# Mutations in a minibinder against WD repeat-containing protein 75

The target was WD repeat-containing protein 75 from rosids, possibly a single domain of it.

Target sequence: MIKGGKSLVSSPPVFSNDAKKLLVCTGNTVSIFSTSTSLQIIELEGHTALVTSVVVVPGFTPSSKILCYCWTSSLDGTVRYWDFSLPELMKTVDIRLPIFSMVIPGILSQVAETDGKTPNLFAYLSVENTKIQDGQPKVHRQILKCNLTKSRLAAGVILAEVNEIDLYIFAN

Starting binder sequence: DIDLRYYARIWISLARQETRVMRKLRRARRRGGGDSPRYRRLRRRLRRLRRRLRIIRQVLWREVVRFFQRRQ

Predicted structure:
């Protein structure tokens, strides 16, 4: 199941935009706690393997409405988009490879509620790809680029492989 | 239980400061470009704020792990 031994694809807890909720990756779910009571109040169910990342969509509106949306990644090979106030699963993007970490660099510049046209938002995913080579399983760690706006992988994009990164670090 | 309220207060204060610095940083880039003295000062402030936010998250992460280990 887990290859490469990085179960520390870190899941640091994250606060909701108003700091009234704390989101925690707990097994196959995201457990959400009230920060005032420290009690679990919500659970995001749907992933079928370890949830490896959660990223809260920043939500600052002039009307002081607090946005409660987040993206999750999982070893089940999916990236999912949630309204965590209802809660409700809103999108699933099937990457078909276990996802060990996810970053969404452009999310801080994307605060669009009703503008009509939303710029493409990209996630960068650390995945594990096992291929049979010479009758032996070979594990490749890859960075993939995912178009979250269109809910699909940016086809054929492999930004780096673990072996190349490891060799670079050791050569310097 | 009490630790969540404490960390939430610290986090929201720092997060709001980060937002303000980000606005100032964007404005400084428009006015004087990415090499102006004001832009560099704001970048340093942003780095310090982000480091403090990381520390809060790391501490909170250890607390949460302990909490869930006791429920196993």
């Amino acid at each position: 199941m887990i290859k490469g031994g990085k179960s520390l694809v870190s899941s640091p807890p994250v606060f909701s935009n108003d700091a009234k909720k704390l989101l925690v990756c707990t097994g196959n779910t995201v457990s959400i706690f009230s920060t005032s009571t420290s009690l679990q109040i919500i659970e995001l169910e749907g992933h079928t393997a370890l949830v490896t990342s959660v990223v809260v969509v920043p939500g600052f509106t002039p009307s002081s409405k607090i946005l409660c949306y987040c993206w999750t990644s999982s070893l089940d090979g999916t990236v999912r988009y949630w309204d965590f106030s209802l809660p409700e699963l809103m999108k699933t993007v099937d990457i078909r490879l276990p996802i060990f970490s996810m970053v969404i660099p452009g999310i801080l510049s994307q605060v669009a509620e009703t503008d009509g046209k939303t710029p493409n938002l990209f996630a960068y995913l650390s995945v594990e790809n096992t291929k049979i080579q010479d009758g032996q399983p070979k594990v490749h760690r890859q960075i993939l680029k995912c178009n979250l706006t269109k809910s699909r992988l940016a086809a054929g994009v492999i930004l780096a492989e673990v072996n190349e990164i490891d060799l670079y670090i050791f050569a310097n | 239980d009490i630790d969540l309220r404490y960390y939430a207060r610290i986090w929201i204060s720092l997060a709001r400061q980060e937002t303000r610095v980000m606005r100032k940083l964007r404005r400084a880039r428009r006015r004087g470009g990415g090499d102006s003295p004001r832009y560099r000062r704001l970048r340093r402030r942003l780095r310090r704020l982000r480091r403090r936010l990381r520390i809060i998250r790391q501490v909170l992460w250890r607390e949460v792990v302990r909490f869930f280990q006791r429920r196993q």

Every structure and effect reported here was computed, not measured.

Trial 1. The predicted effect on affinity of mutating binder arginine 5 to leucine was strongly detrimental. In the first helix, Arg5 had made a backbone-to-backbone hydrogen bond with target Thr35, while its side chain bonded to the backbone of Ser36. A leucine side chain cannot donate hydrogen bonds, which may explain why the mutant had no reliable placement.

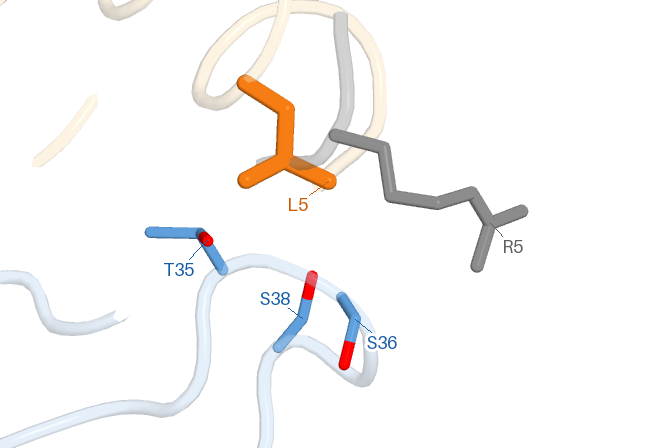
Arginine 5 to leucine, with the old side chain gray, the new one orange, and target Thr35, Ser36 and Ser38 blue. Throughout, dashed lines are the polar contacts of just the one model drawn; the text goes by what most predictions agree on, which may be fewer bonds.

Trial 2. The tryptophan 11 to phenylalanine mutation compromised predicted affinity. The smaller ring still lay against target Phe15 and Ala19, but perhaps filled the site less completely. In the second helix, binder Phe67 also lost contact with target Phe33.

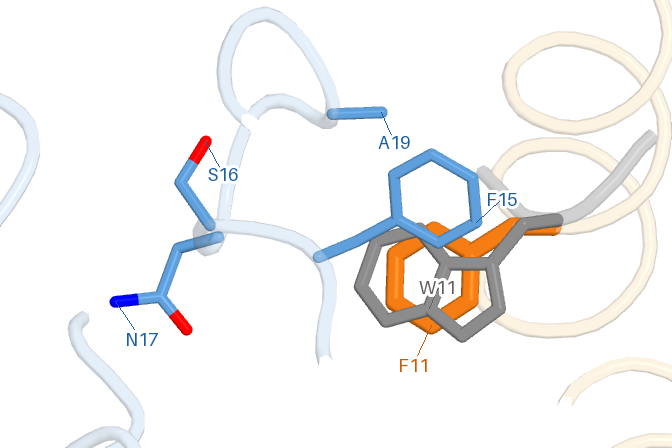
Tryptophan 11 to phenylalanine, beside target Phe15 and Ala19.

Trial 3. When isoleucine 12 to glutamate, arginine 57 to tyrosine, leucine 60 to lysine and phenylalanine 68 to histidine were introduced, predicted affinity fell sharply. Binder Ile12 had touched target Asp18 and Ala19, Arg57 had bonded to the Pro13 backbone, Leu60 had met Phe15, and Phe68 had covered Thr26 and Phe33. No dependable complex emerged, possibly because charges replaced nonpolar contacts, including a glutamate beside acidic Asp18.

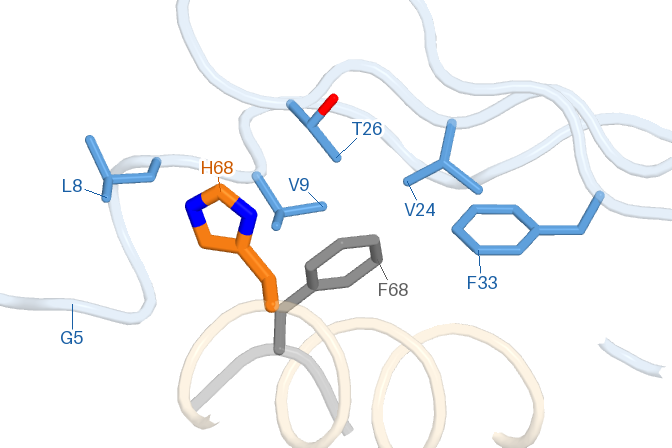
Phenylalanine 68 to histidine, with target Val24, Thr26 and Phe33.

Trial 4. The binder was altered by tryptophan 11 to histidine, glutamate 18 to arginine, leucine 60 to alanine and tryptophan 61 to tyrosine. Its modelled grip was greatly loosened, and its position became uncertain. Binder Trp11 and Leu60 had shared target Phe15, Trp61 had lain along target Ser11, Pro12 and Pro13, and Glu18 had lacked a steady partner. Shrinking both residues at Phe15 was a plausible cause, though not an isolated one.

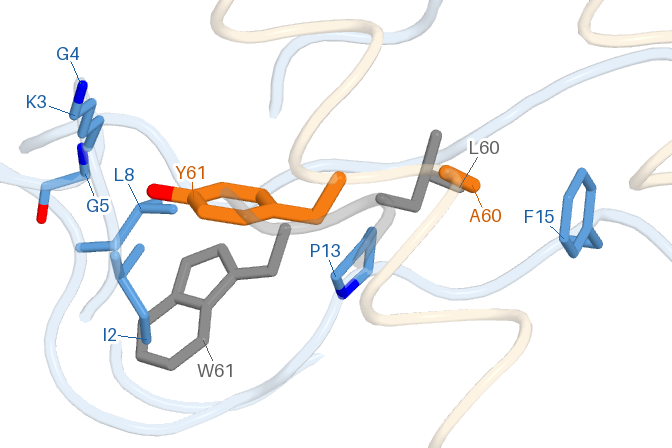
Tryptophan 61 to tyrosine and leucine 60 to alanine, with target Leu8, Pro13 and Phe15.

Trial 5. The expected effect on affinity of arginine 5 to aspartate, arginine 50 to lysine, leucine 60 to arginine and phenylalanine 67 to leucine was severely detrimental. Binder Arg50 had made no lasting contact, but Arg5 had bonded to target Thr35 and Ser36, Leu60 had touched Phe15, and Phe67 had met Phe33. No credible arrangement remained, perhaps owing to charge reversal at position 5 or a new charge against Phe15.

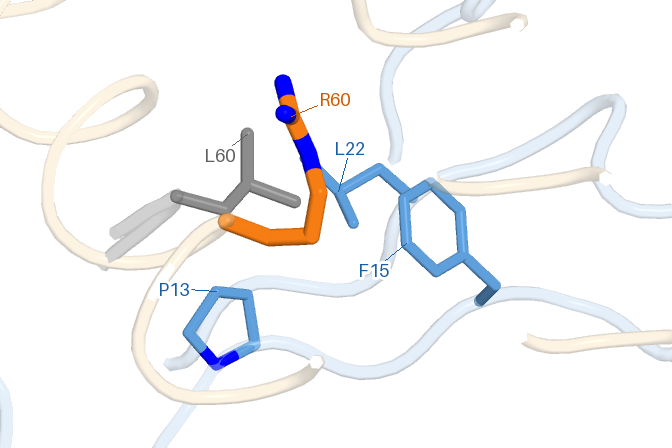
Leucine 60 to arginine, with target Pro13, Phe15 and Leu22.

Trial 6. The phenylalanine 68 to tyrosine mutation boosted predicted affinity. The ring kept its contact with target Thr26 and exchanged Phe33 for Leu8 and Val9. A hydroxyl can suit a partly exposed ring, although no hydrogen bond appeared to account for the gain. This mutant became the best design so far.

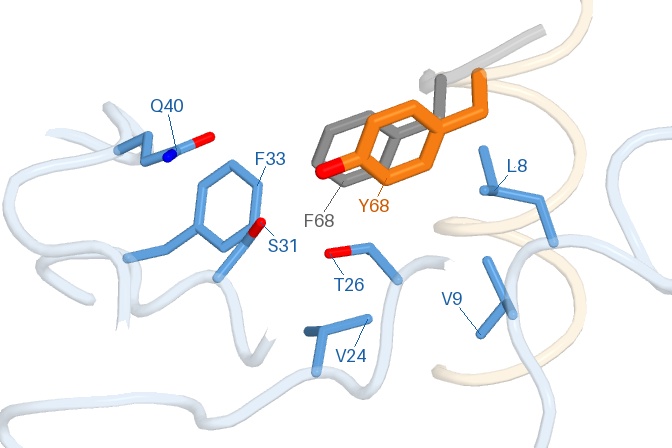
Phenylalanine 68 to tyrosine, with target Leu8, Val9, Thr26 and Phe33.

Trial 7. When arginine 57 to phenylalanine was put into that design, computed affinity dropped steeply. Binder Arg57 had rested on target Pro12 and hydrogen-bonded to the backbone of Pro12 and Pro13. Proline carbonyls accept hydrogen bonds that a phenyl ring cannot supply, a likely reason the binder could no longer be placed with confidence.

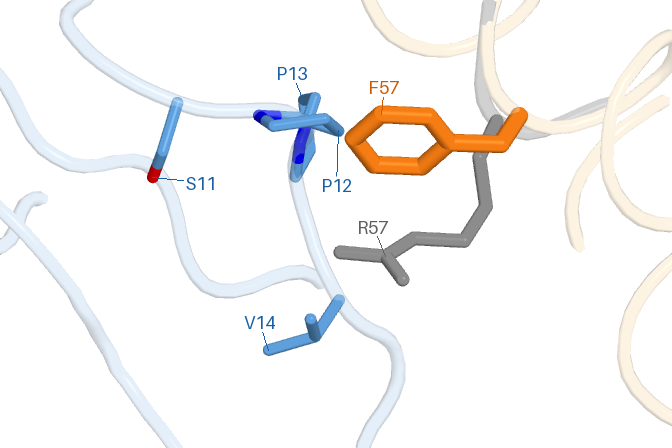
Arginine 57 to phenylalanine, overlaid on the earlier complex, with target Pro12 and Pro13.

Trial 8. The binder, now carrying Tyr68, was altered by tryptophan 11 to phenylalanine. Its predicted grip was loosened, as in trial 2. Contacts with target Phe15 and Ala19 persisted and none was lost elsewhere, suggesting that the broader indole surface itself mattered.

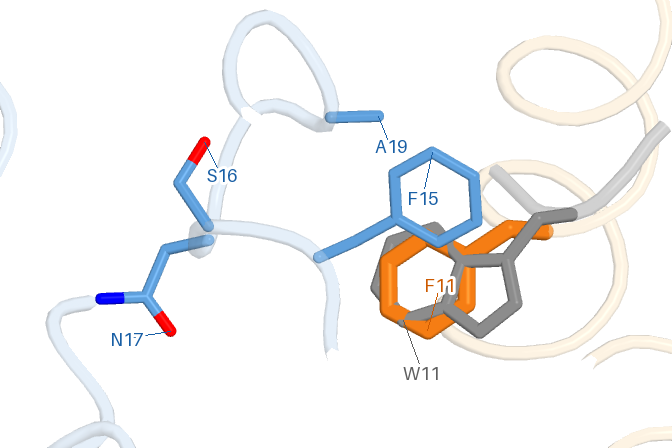
Tryptophan 11 to phenylalanine, with target Phe15, Ser16, Asn17 and Ala19.

Trial 9. For tryptophan 61 to phenylalanine, valine 65 to lysine, glutamine 69 to glutamate and glutamine 72 to asparagine, essentially no effect on affinity was expected. Binder Phe61 lost tryptophan's hydrogen bond to the target Val9 backbone but lay along Val9 through Pro13, and binder Leu60 gained contact with Pro13. Lys65 touched Val9 as valine had, while positions 69 and 72 stayed unengaged. Added packing may have offset the lost bond. The mutant was not retained.

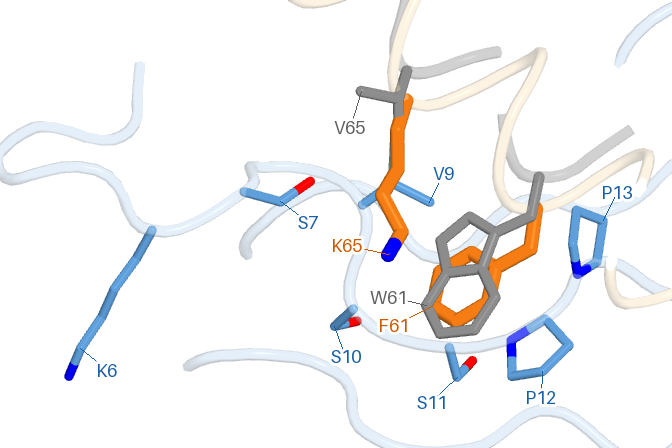
Tryptophan 61 to phenylalanine and valine 65 to lysine, with target Val9 through Pro13.

Trial 10. Together, the glutamate 18 to arginine, tryptophan 61 to tyrosine, valine 65 to lysine and glutamine 69 to glutamate mutations boosted predicted affinity. Binder Arg18 and the unchanged Met22 newly reached target Leu108. Tyr61 preserved the packing on target Val9, Ser11, Pro12 and Pro13 without the backbone hydrogen bond, Lys65 stayed on Val9, and Glu69 had no steady partner. Extending the interface to Leu108 may have helped, but no mutation was tested alone. All four were carried forward in the best design so far.

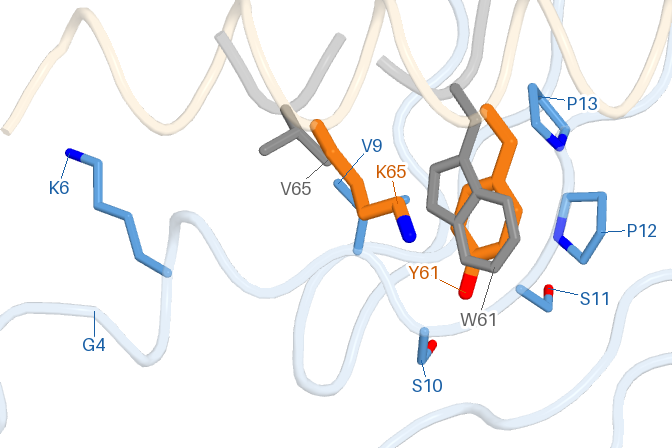
Tryptophan 61 to tyrosine and valine 65 to lysine, with target Val9, Ser11, Pro12 and Pro13.

Trial 11. When leucine 4 to aspartate, arginine 5 to glycine, alanine 8 to methionine and arginine 57 to tryptophan were introduced, expected affinity fell heavily, leaving no well-defined complex. Binder Leu4 had nestled against target Leu22, Thr35 and Ser38, and Ala8 against Phe15, Ala19 and Thr35, while both arginines had bonded to the target backbone. A buried charge, a glycine-weakened helix, crowding at position 8 or loss of the Arg57 bonds could each have contributed.

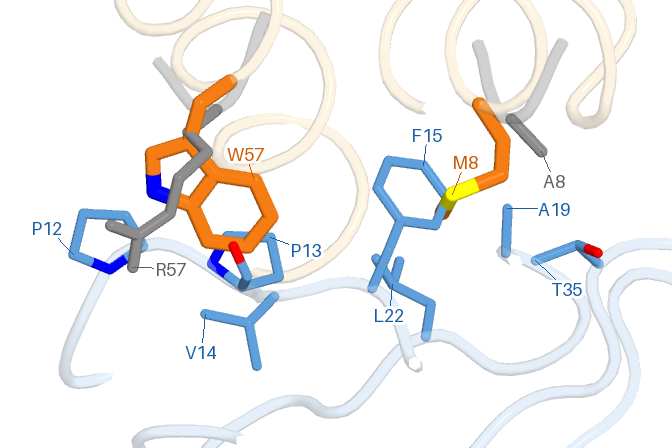
Arginine 57 to tryptophan and alanine 8 to methionine, overlaid on the earlier complex, with target Pro12, Pro13, Phe15 and Thr35.

Trial 12. The binder was altered by tryptophan 11 to histidine, glutamine 58 to methionine, leucine 60 to alanine and tyrosine 68 to leucine. Its computed grip was much loosened, and it shifted on the target. His11 and Ala60 still touched target Phe15, but His11 missed Ala19, and Leu68 left target Val9 and Thr26 for Phe33. Binder Arg57 lost its bond to Pro12, and Tyr61 lost Val9 and Ser11. New contacts, including Met58 on target Pro12, apparently could not compensate for the smaller side chains.

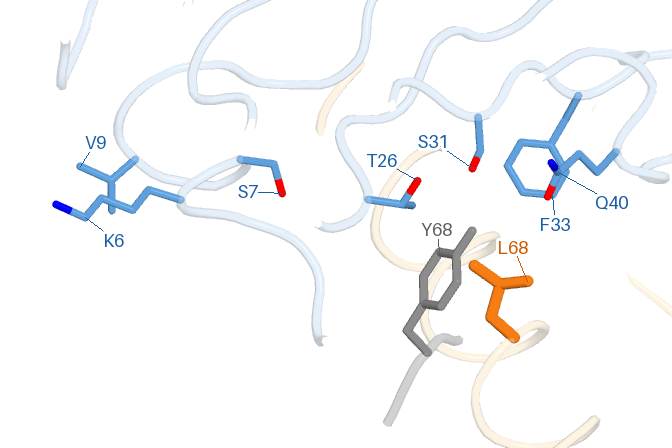
Tyrosine 68 to leucine, with target Val9, Thr26 and Phe33.

Trial 13. The predicted effect on affinity of isoleucine 2 to glutamine, leucine 4 to threonine, tryptophan 11 to leucine and arginine 18 to valine was highly detrimental. The binder's Ile2 backbone had bonded to target Ser38, which glutamine could in principle also do. The other mutations shortened side chains facing target Leu22, Phe15 and Leu108, so reduced packing may explain why no convincing placement was found.

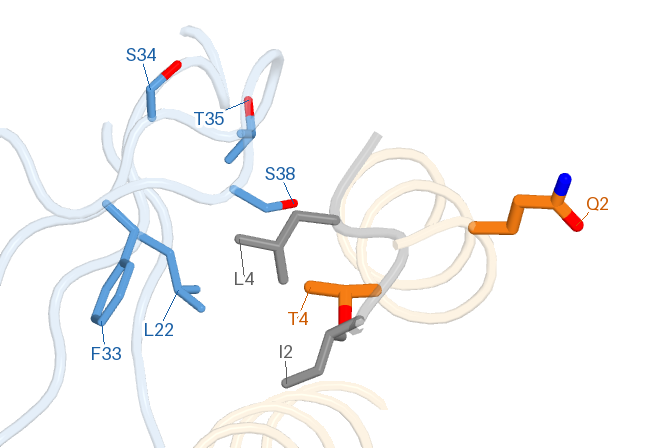
Leucine 4 to threonine and isoleucine 2 to glutamine, overlaid on the earlier complex, with target Leu22, Thr35 and Ser38.

Trial 14. The tyrosine 61 to lysine mutation severely compromised modelled affinity and left the binding arrangement unresolved. Binder Tyr61 had covered target Val9, Ser11, Pro12 and Pro13. Aromatic faces stack well on prolines, and a flexible, charged chain probably could not replace the surface offered by tryptophan, phenylalanine or tyrosine.

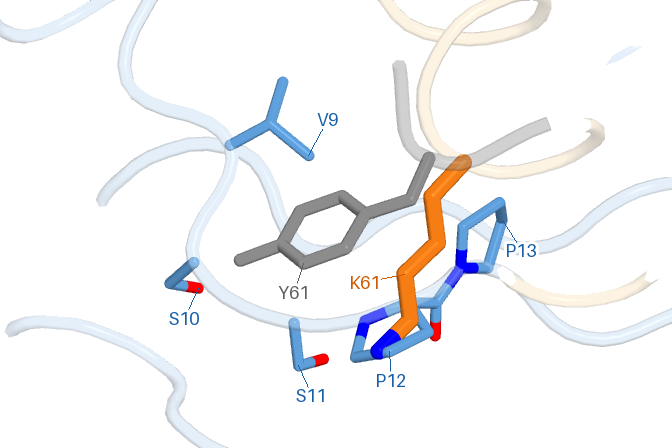
Tyrosine 61 to lysine, overlaid on the earlier complex, with target Val9 through Pro13.

Trial 15. When isoleucine 2 to glutamine, leucine 4 to methionine, threonine 19 to arginine and arginine 23 to tyrosine were introduced, predicted affinity fell sharply. The binder shifted, and position 2 lost its backbone bond to target Ser38. Met4 kept leucine's partners and added target Phe33, Arg19 reached target Phe60, and position 23 remained unengaged. These contacts did not readily explain so large a loss.

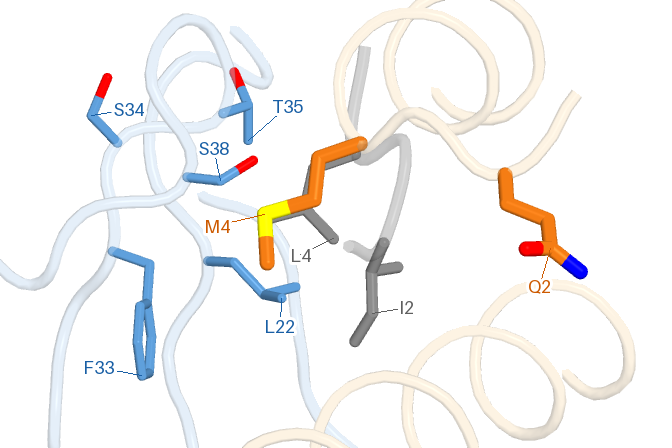
Leucine 4 to methionine and isoleucine 2 to glutamine, with target Leu22, Phe33, Thr35 and Ser38.

The best design overall came from trial 10 and differed from the start by Arg18, Tyr61, Lys65, Tyr68 and Glu69. Its interface was modelled with confidence, and its predicted affinity exceeded that of the starting binder.

Final binder sequence: DIDLRYYARIWISLARQRTRVMRKLRRARRRGGGDSPRYRRLRRRLRRLRRRLRIIRQVLYREVKRFYERRQ

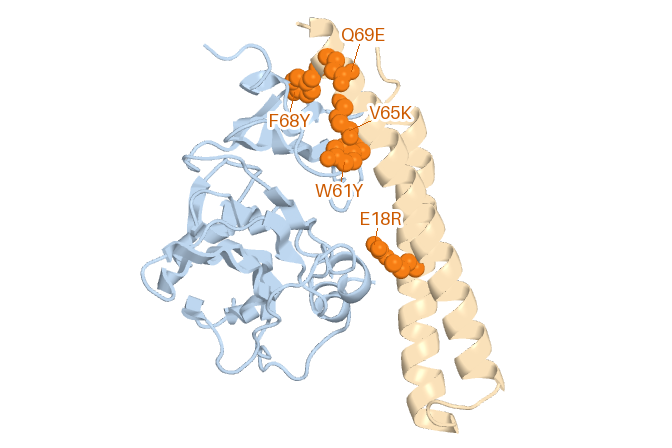
The final complex, with the target pale blue, the binder pale orange and side chains that differ from the start as orange spheres.

Overall, the predictions favored nonpolar packing around target Phe15 and Ala19, supplied by binder Ala8, Trp11, Ile12 and Leu60, with tryptophan preferred to phenylalanine at 11. At target Pro12 and Pro13, they favored a hydrogen-bonding arginine at binder position 57 and an aromatic ring at 61. Tyrosine was preferred at 68, against target Val9 and Thr26. Arginine outperformed leucine at 5, although only its backbone bond to target Thr35 remained in the final design. Support for binder Leu4 at target Leu22, Arg18 at target Leu108, and the residues at 8, 12 and 60 came only from combined mutations. The changes to avoid, by these predictions, were replacing Arg5 or Arg57 with hydrophobic residues, shrinking Trp11, putting lysine at 61 and, less certainly, charging or trimming the nonpolar contacts.